# Fitting a minibinder to a Streptomyces NUDIX hydrolase

A tyrosine projects from a helix of the target, a NUDIX hydrolase from Streptomyces, beside a strand rich in hydrophobic side chains. A helical minibinder of 65 residues lies across this surface. All structures and outcomes described here come from computation, and none has been measured.

Target sequence: MDHGYRTSSRPLDGPAFFTIEETRTTHPDLQKEHIHHVVRHPGGSAVVAVHDGHVLLVEQYRPAVDEVLLELPAGRTEPGETPKDTAARELLEETGYIAESLVPLLAFHNAPSFCDGVTRLFAASGLTRAPGADERGLPLRTRHVPIHDIPRLLAEGSLTDANAIIGLLHMINYRNGAPRD

Starting binder: SSFDLGSLIAAVQDDPSKMAELQKLVLNIEDDEDFQEAVDYLMEEAGLTEEEAEEIVEEQLDFYR

Structure prediction before any mutation:
């Protein structure tokens, strides 16, 4: 569907993995051109990984907010990767597990007010420990959280990362459930 | 040449509205006609073969059931 907006863009200098653009937008119903600054971002994948009735989470320090957050395994798409490739790689790198199944669940806009990055959410199952995983010296602490504890963690505000909130809400509302009203 | 199946479905995964439609179709599967509707959606929107689309829908059903 044509929404009626027309855009043009020019790049601004930025760091290696994203660019910043000036975007100029017009619409037939608007009297003047609107100017925005937009971050062009490769997006990423995030994984709800279940092993023996537990969800794998990671403790990640986030400099932007100066906090250690409890998160899903996740990361940016690298050149040449599909979203599924990213999901598998980040799961392995952050938790040491390989999944037999990676199922696409959702995609969502991260921060569309200024960034075009999309997160692609996957469910992972059939997890096995990768050979030599412990030799990596994982930089993150992995947490194995019983699925039945997830509603409590959500309710008490222990999860503040968007990927974690969205992915775990999706899991507890839909996993192994019939459609409902 | 070989196609990367993951690259073919990316057209749907990179578009949250298309992923939401797929999720809606899958969550509402009750019979073979519903199943085929989800398969047809992936074939049309992601350019997958019927076999490829069936595999993805089956995996999603395994998660949701």
């Amino acid at each position: 569907m044509d929404h009626g907006y027309r855009t043009s863009s020019r790049p601004l200098d930025g760091p290696a993995f994203f660019t910043i653009e000036e975007t100029r937008t017009t619409h037939p119903d608007l009297q003047k051109e609107h100017i925005h600054h937009v971050v062009r971002h490769p997006g990423g994948s995030a994984v709800v990984a279940v092993h023996d009735g537990h969800v794998l989470l990671v403790e990640q320090y986030r400099p932007a907010v100066d906090e250690v957050l409890l998160e899903l395994p996740a990361g940016r798409t690298e050149p040449g990767e599909t979203p599924k490739d990213t999901a598998a790689r980040e799961l392995l790198e952050e938790t040491g597990y390989i999944a037999e199944s990676l199922v696409p669940l959702l995609a969502f806009h991260n921060a569309p007010s200024f960034c075009d990055g999309v997160t692609r959410l996957f469910a992972a199952s059939g997890l096995t420990r990768a050979p030599g995983a412990d030799e990596r010296g994982l930089p993150l602490r992995t947490r194995h959280v019983p699925i039945h504890d997830i509603p409590r963690l959500l309710a008490e505000g222990s999860l503040t990362d968007a990927n974690a909130i969205i992915g775990l809400l999706h899991m507890i509302n839909y996993r192994n459930g019939a459609p409902r009203d | 040449s070989s196609f990367d199946l993951g690259s073919l479905i990316a057209a749907v995964q990179d578009d949250p509205s298309k992923m939401a439609e797929l999720q809606k179709l899958v969550l509402n599967i009750e019979d073979d006609e519903d199943f085929q509707e989800a398969v047809d959606y992936l074939m049309e929107e992601a350019g997958l073969t019927e076999e490829e689309a069936e595999e993805i829908v089956e995996e999603q059903l395994d998660f949701y059931r």

At the start, binder Leu27 and Tyr64 both lean on that tyrosine, target Tyr174. Binder Pro16 and Met19, on helix 2, cover the target strand from Pro104 to His109, while helix 4 sets Phe63 against target Leu105 and Ala123. On helix 1, binder Asp14 forms a salt bridge with target Arg120.

Every mutation is in the binder. Each variant is built from the best design so far, the incumbent, and compared with it.

## The central strand and its neighboring helix

With glutamine 23 to threonine and leucine 27 to isoleucine, predicted affinity is higher. Gln23 rests on target His170, whereas Thr23 hydrogen-bonds to the backbone of target Leu105 and contacts Leu106. Ile27 stays against target Tyr174 and adds a backbone hydrogen bond to Arg180. A short hydroxyl side chain can bond to a strand while giving up little flexibility, which may help, though either mutation could supply the gain. Both are carried forward.

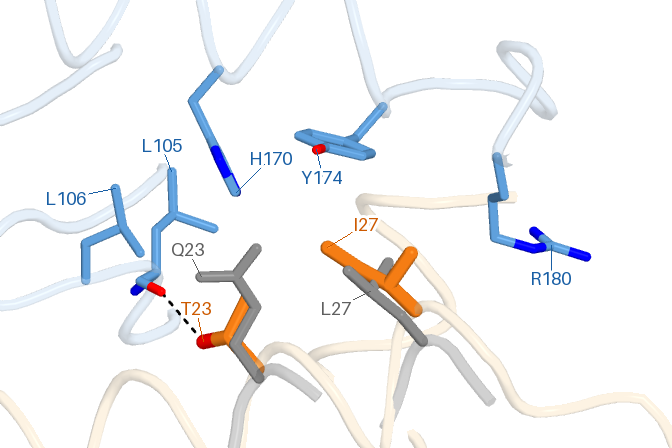
Glutamine 23 to threonine and leucine 27 to isoleucine, with old side chains in gray, new ones in orange, and target Leu105, Leu106, His170, Tyr174 and Arg180 in blue. Throughout, dashed lines are the polar contacts of just the one model drawn; some don't hold up in repeat predictions, and the text doesn't count them.

Changing glutamine 13 to methionine and phenylalanine 63 to tyrosine reduces predicted binding. Met13 keeps the contacts with target Pro104, Arg120 and Phe122 and adds Pro83. Tyr63 gains a backbone hydrogen bond with target Asn176 but loses Met171. Its hydroxyl may suit these largely nonpolar surroundings poorly, although the methionine could also be responsible.

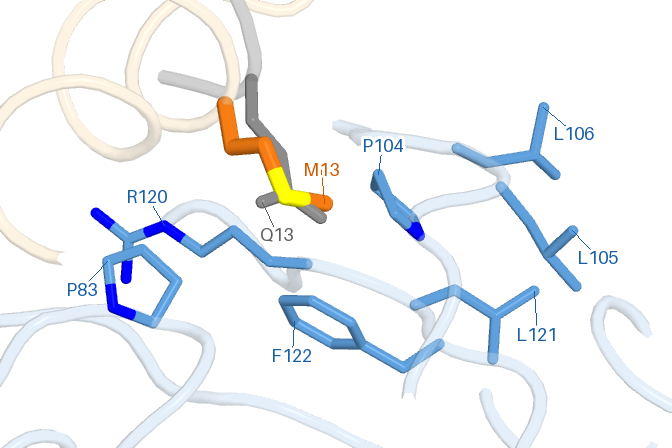
Glutamine 13 to methionine, near target Pro83, Pro104, Arg120 and Phe122.

A variant carrying glutamine 13 to histidine and proline 16 to asparagine scores far below the incumbent. It cannot be placed reliably on the target, so only the old contacts offer clues. Pro16 nestles among target Ala107, Phe108, His109 and Val118, where polar asparagine is probably a poor substitute for a compact nonpolar ring. The histidine's share is unknown.

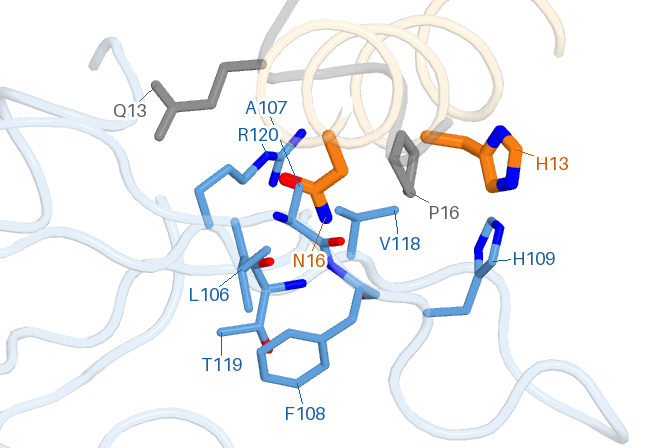
Glutamine 13 to histidine and proline 16 to asparagine, overlaid on the earlier pose beside target Ala107, Phe108, His109, Val118 and Arg120.

For aspartate 4 to tyrosine with isoleucine 27 to asparagine, predicted affinity is much lower, and the binding position is uncertain. Removing Asp4 might be expected to ease repulsion from target Asp85. Suspicion therefore falls more on Asn27, which puts an amide where a hydrocarbon meets target Tyr174.

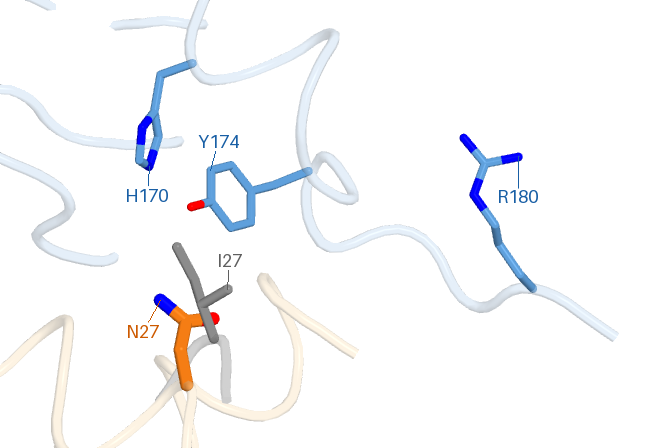
Isoleucine 27 to asparagine, with target His170, Tyr174 and Arg180.

The combination of aspartate 14 to tyrosine and isoleucine 27 to leucine is predicted to bind worse. No dependable pose emerges. Leucine at 27 already fits in the starting design, so the likelier cause is that neutral tyrosine cannot replace the salt bridge from Asp14 to target Arg120.

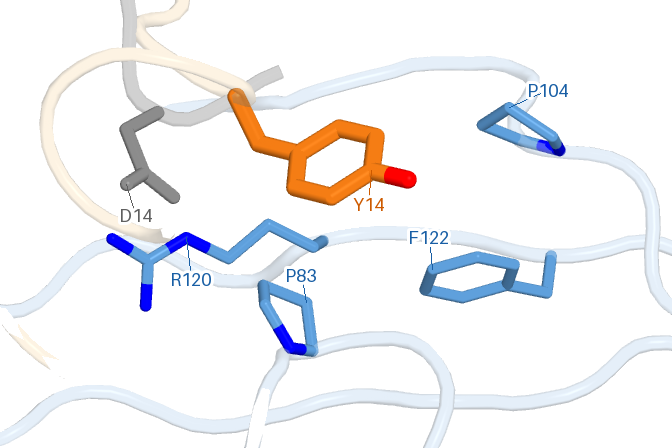
Aspartate 14 to tyrosine, near target Pro83, Pro104, Arg120 and Phe122.

## Binder helix 4 and the contacts around it

One variant combines glutamine 13 to isoleucine, isoleucine 27 to glutamate, glutamate 59 to aspartate and glutamine 60 to phenylalanine. Predicted binding is greatly reduced, with no clear placement. Phenylalanine cannot reproduce the hydrogen bond from Gln60 to the backbone of target Pro104, and Glu27 brings charge to a nonpolar contact with target Tyr174. Both are plausible costs, but the four mutations cannot be separated.

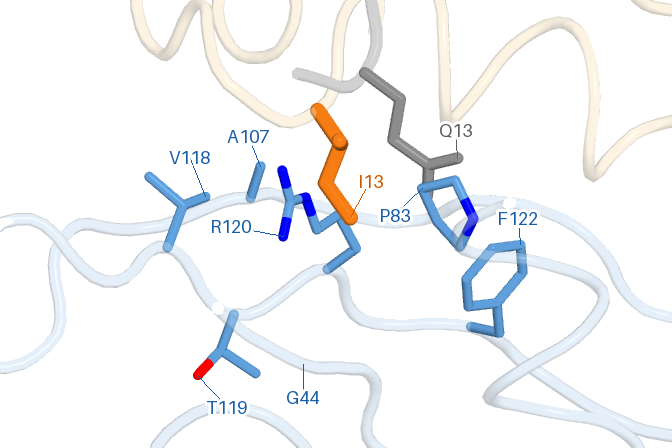
Glutamine 13 to isoleucine, overlaid on the earlier pose near target Pro83, Val118, Arg120 and Phe122.

Mutating aspartate 14 to phenylalanine and tyrosine 64 to serine gives far lower predicted affinity and an unresolved pose. In the incumbent, Tyr64 lies against target His170 and Tyr174 and hydrogen-bonds to the histidine. Serine has a hydroxyl but lacks the ring's reach and surface. With the partner for target Arg120 also removed, the variant probably weakens two separate anchors.

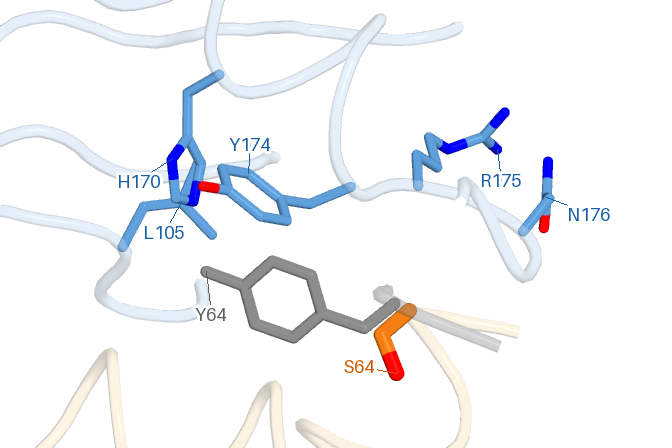
Tyrosine 64 to serine, overlaid on the earlier pose beside target Leu105, His170 and Tyr174.

On its own, phenylalanine 63 to valine scores far below the incumbent. Phe63 fills the space among target Leu105, Ala123, Met171 and Arg175, and without it the binder has no convincing modelled position. Valine is also hydrophobic, so this single mutation suggests that the site needs size and shape as well as nonpolar character.

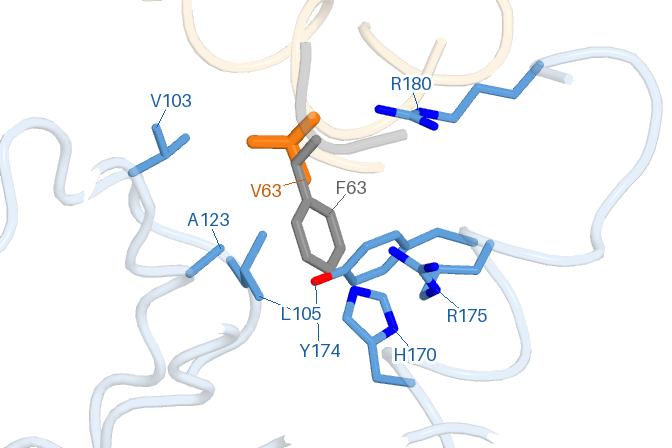
Phenylalanine 63 to valine, among target Val103, Leu105, Ala123 and Arg175.

With isoleucine 29 to tyrosine and tyrosine 64 to asparagine, the design is predicted to bind much worse. Its placement is again doubtful. Ile29, in a loop, only grazes target Arg180, so losing the Tyr64 ring from target His170 and Tyr174 seems the stronger explanation.

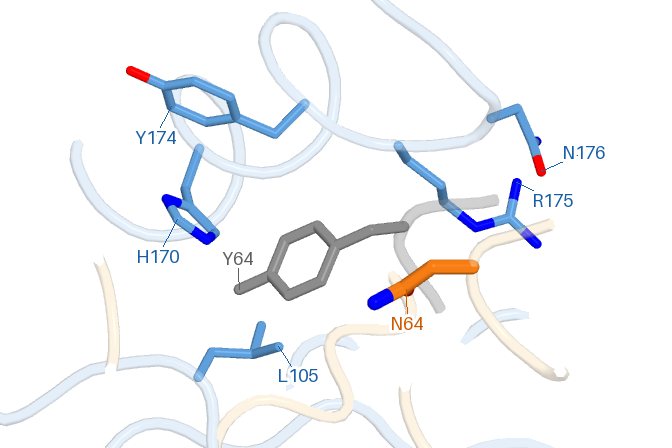
Tyrosine 64 to asparagine, overlaid on the earlier pose near target His170, Tyr174 and Asn176.

## Along binder helix 1

Changing glutamine 13 to glutamate improves predicted binding. Glu13 keeps target Pro104 and Phe122 and trades contact with Arg120 for Pro83. Binder Ala10 also settles against target Pro83, while binder Ile9 and Gln60 lose packing with target Pro104 and Val103, respectively. A negative charge may suit the neighborhood of Arg120, but no new salt bridge appears, so the contacts leave the cause unclear. Glu13 is kept.

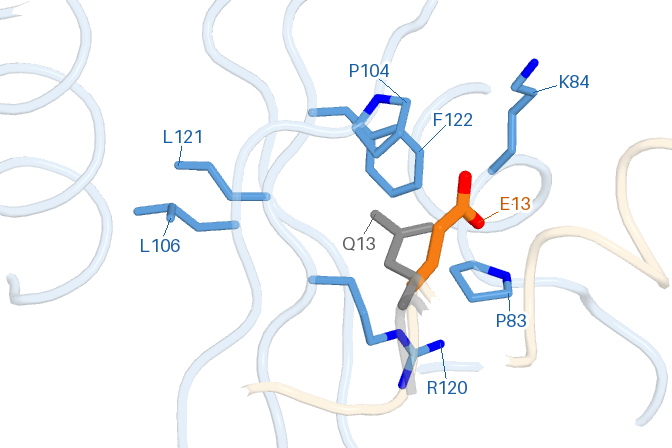
Glutamine 13 to glutamate, with target Pro83, Lys84, Pro104, Arg120 and Phe122.

The pair phenylalanine 3 to lysine and alanine 11 to lysine scores above the incumbent and replaces it. Neither old residue has a consistent target contact. Lys3 merely brushes target Thr82, and Lys11 finds no lasting partner. Lysine generally suits an exposed helix surface, but these contacts do not explain the gain.

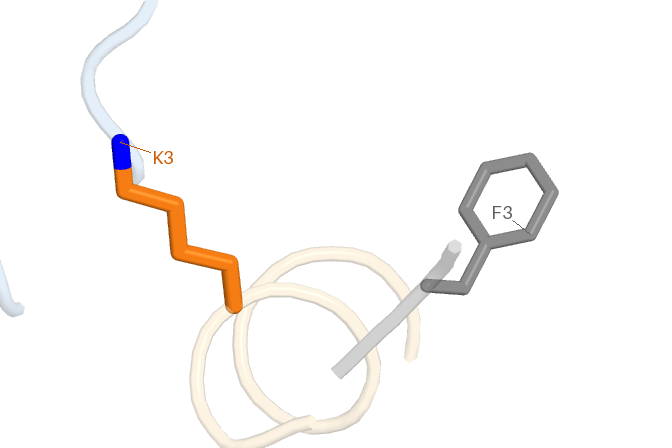
Phenylalanine 3 to lysine, with the old binder overlaid on the new pose and no target residue near enough to draw.

## Where the strand meets the binder's C-terminal end

After asparagine 28 to glutamate and glutamate 59 to lysine, predicted binding is essentially unchanged. Position 28 loses its contact with target Arg180, and Lys59 only skims Ser101 and Val103 of the target, where Glu59 rests on the valine. These peripheral contacts may matter little, or the effects may cancel. The incumbent stays.

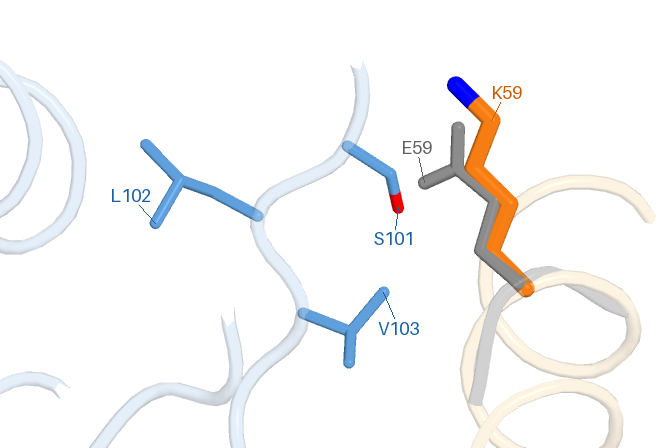
Glutamate 59 to lysine, beside target Ser101, Leu102 and Val103.

Introducing isoleucine 29 to valine and glutamine 60 to methionine raises predicted affinity. Position 29 makes no stable target contact before or after. Met60 exchanges the glutamine's hydrogen bond to the backbone of target Pro104 for packing against that proline. A flexible nonpolar chain costs less to remove from water than an amide, which may explain the result, though Val29 could contribute within the binder. Both mutations are retained.

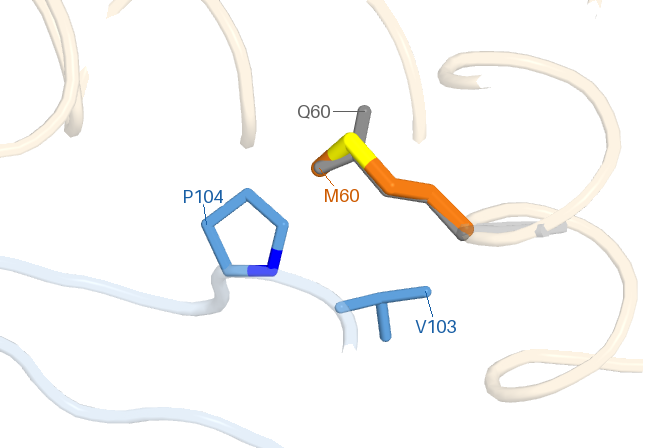
Glutamine 60 to methionine, next to target Val103 and Pro104.

Together, aspartate 14 to glutamate, glutamate 59 to isoleucine, methionine 60 to serine and tyrosine 64 to asparagine sharply reduce predicted binding. The complex has no trustworthy arrangement. Small polar residues replace the methionine on target Pro104 and the tyrosine on target Leu105, His170 and Tyr174, probably sacrificing packing. Glu14 preserves the charge, but whether it could pair with target Arg120 remains open.

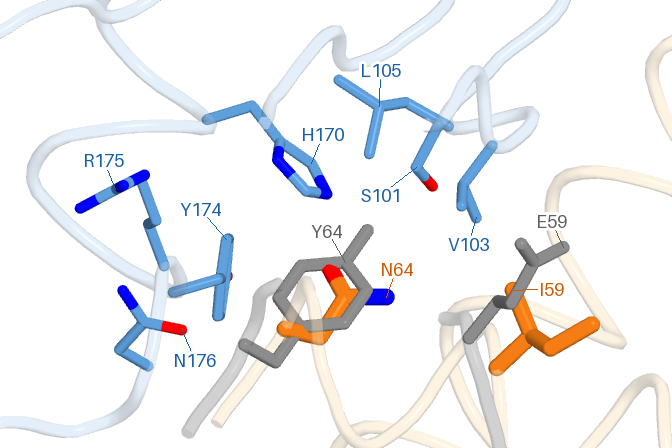
Tyrosine 64 to asparagine and glutamate 59 to isoleucine, with target Ser101, Val103, Leu105, His170 and Tyr174.

A variant with methionine 19 to isoleucine, isoleucine 27 to threonine, tyrosine 64 to lysine and arginine 65 to tryptophan is predicted to bind far worse. Here the binder shifts. Arg65 hardly reaches the target, but Trp65 lodges among target Val48, Val50, Leu105, Ala123, Met171 and Arg175. Much of that site belongs to binder Phe63 in the incumbent, and Phe63 now moves to target Ser101, Val103 and Ala124.

Meanwhile, Ile19 loses target Leu105, Thr27 leaves target Tyr174 for Pro179, and Lys64 makes only a backbone hydrogen bond to target Ser125. The tryptophan's new contacts apparently cannot repay what is lost across the interface.

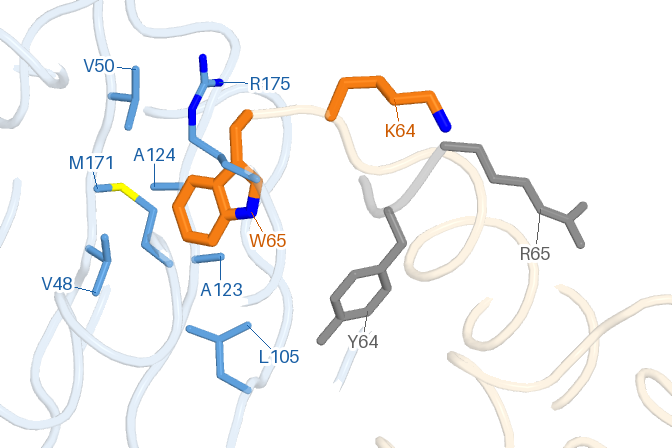
Arginine 65 to tryptophan and tyrosine 64 to lysine, with the old binder overlaid on the new pose near target Val48, Val50, Leu105, Ala123, Met171 and Arg175.

## Around target Pro83 and across the strand

With glycine 6 to aspartate, serine 7 to isoleucine, isoleucine 9 to leucine and isoleucine 56 to leucine, predicted binding is improved. Gly6 scarcely meets target Thr82, whereas Asp6 packs against it and forms a salt bridge with Lys84, despite the like charge of target Asp85 nearby. Ile7 and Leu56 touch the target only lightly, and Leu9 has no regular contact. Elsewhere, binder Glu59 gains target Ser101 and binder Phe63 gains target Met171.

The salt bridge is an attractive explanation, and replacing glycine may also steady the helix, but neither effect is isolated. All four mutations join the incumbent.

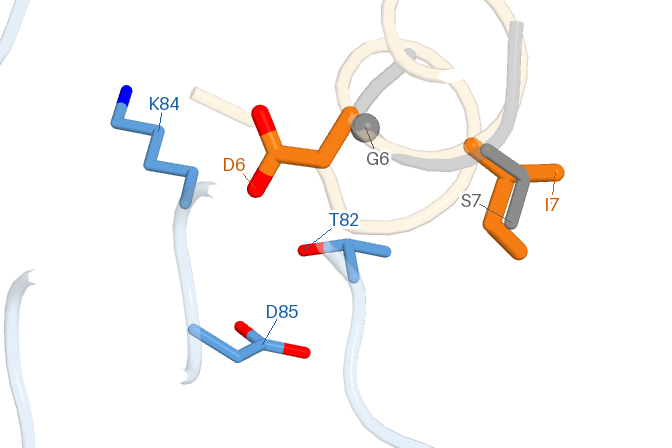
Glycine 6 to aspartate and serine 7 to isoleucine, beside target Thr82, Lys84 and Asp85.

Changing alanine 10 to phenylalanine and glutamate 59 to tyrosine makes predicted affinity much lower. Phe10 still touches target Pro83, but binder Glu13 no longer does, suggesting crowding by the larger ring. Tyr59 gives up the hydrogen bond to target Ser101 and most of the packing on Ser101 and Val103. Since the earlier Lys59 variant loosened this edge with little net effect, position 10 is a reasonable suspect, though an unproven one.

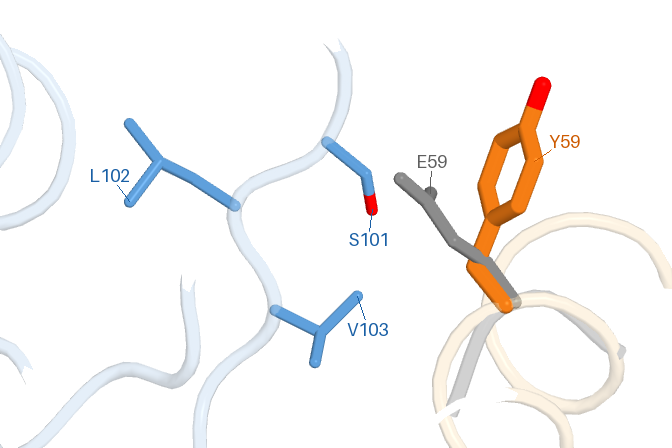
Glutamate 59 to tyrosine, near target Ser101, Leu102 and Val103.

The combination of glutamate 13 to tyrosine, aspartate 14 to asparagine, proline 16 to leucine and methionine 19 to lysine scores far below the incumbent. No credible pose is found. Asn14 lacks the charge that pairs with target Arg120, Leu16 changes the shape presented to target Phe108, and Lys19 puts a charge where methionine covers target Pro104 through Ala107. Several of these changes may add up.

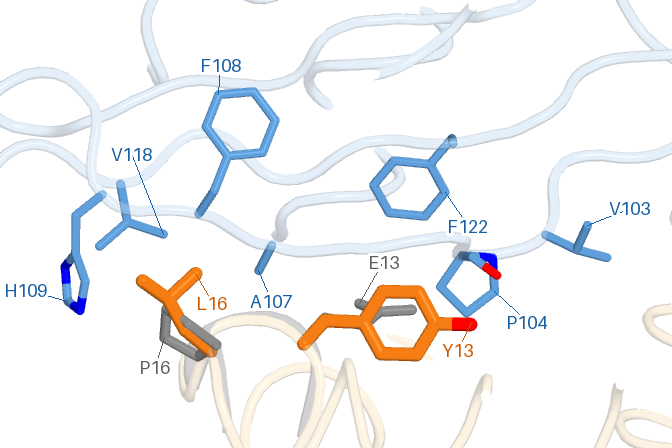
Glutamate 13 to tyrosine and proline 16 to leucine, overlaid on the earlier pose with target Pro104, Phe108, His109, Val118 and Phe122.

## The interface as a whole

The best design overall is the incumbent that acquired Asp6, Ile7, Leu9 and Leu56. It also carries Lys3, Lys11, Glu13, Thr23, Ile27, Val29 and Met60, and it is predicted to bind far better than the starting design. Its interface is modelled with confidence. In this model, binder Lys3 forms a salt bridge with target Asp85 and a hydrogen bond to the backbone of target Gly80, neither of which appears when the lysine is first introduced.

Final binder: SSKDLDILLAKVEDDPSKMAELTKLVINVEDDEDFQEAVDYLMEEAGLTEEEAEELVEEMLDFYR

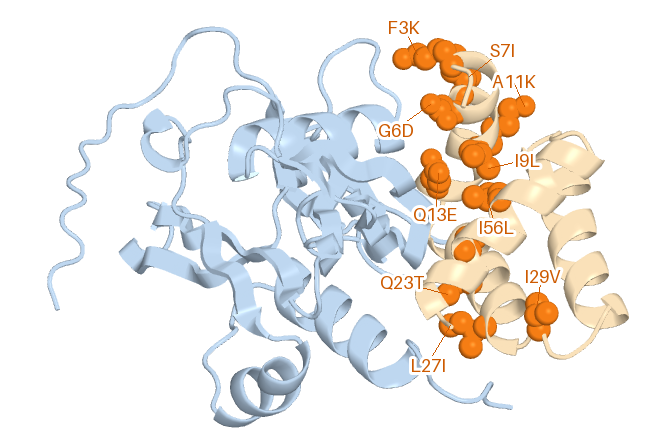
The final complex, with the target in pale blue, the binder in pale orange and side chains that differ from the start as orange spheres.

The predictions favor aromatic side chains at the end of binder helix 4. The clearest case is Phe63, against target Leu105, Ala123 and Met171, where valine alone causes a large predicted loss. Tyr64 meets target His170 and Tyr174, and every variant replacing it scores far lower, although each has other mutations too.

Across the middle, the favored designs keep compact Pro16 and nonpolar Met19 and Met60 on the target strand, Thr23 bonded to its backbone, and Ile27 against target Tyr174. On helix 1 they keep Ala10 small, prefer glutamate to glutamine at 13, and match charges: binder Asp14 with target Arg120, binder Asp6 with target Lys84, and binder Lys3 with target Asp85.

The predictions argue against shrinking the aromatic anchors. With less certainty, because the mutations come in groups, they also disfavor removing the charge at binder position 14, placing polar or charged side chains at 16, 19 or 27, and adding bulky rings at 10 or 65, where they may displace neighbors that already fit.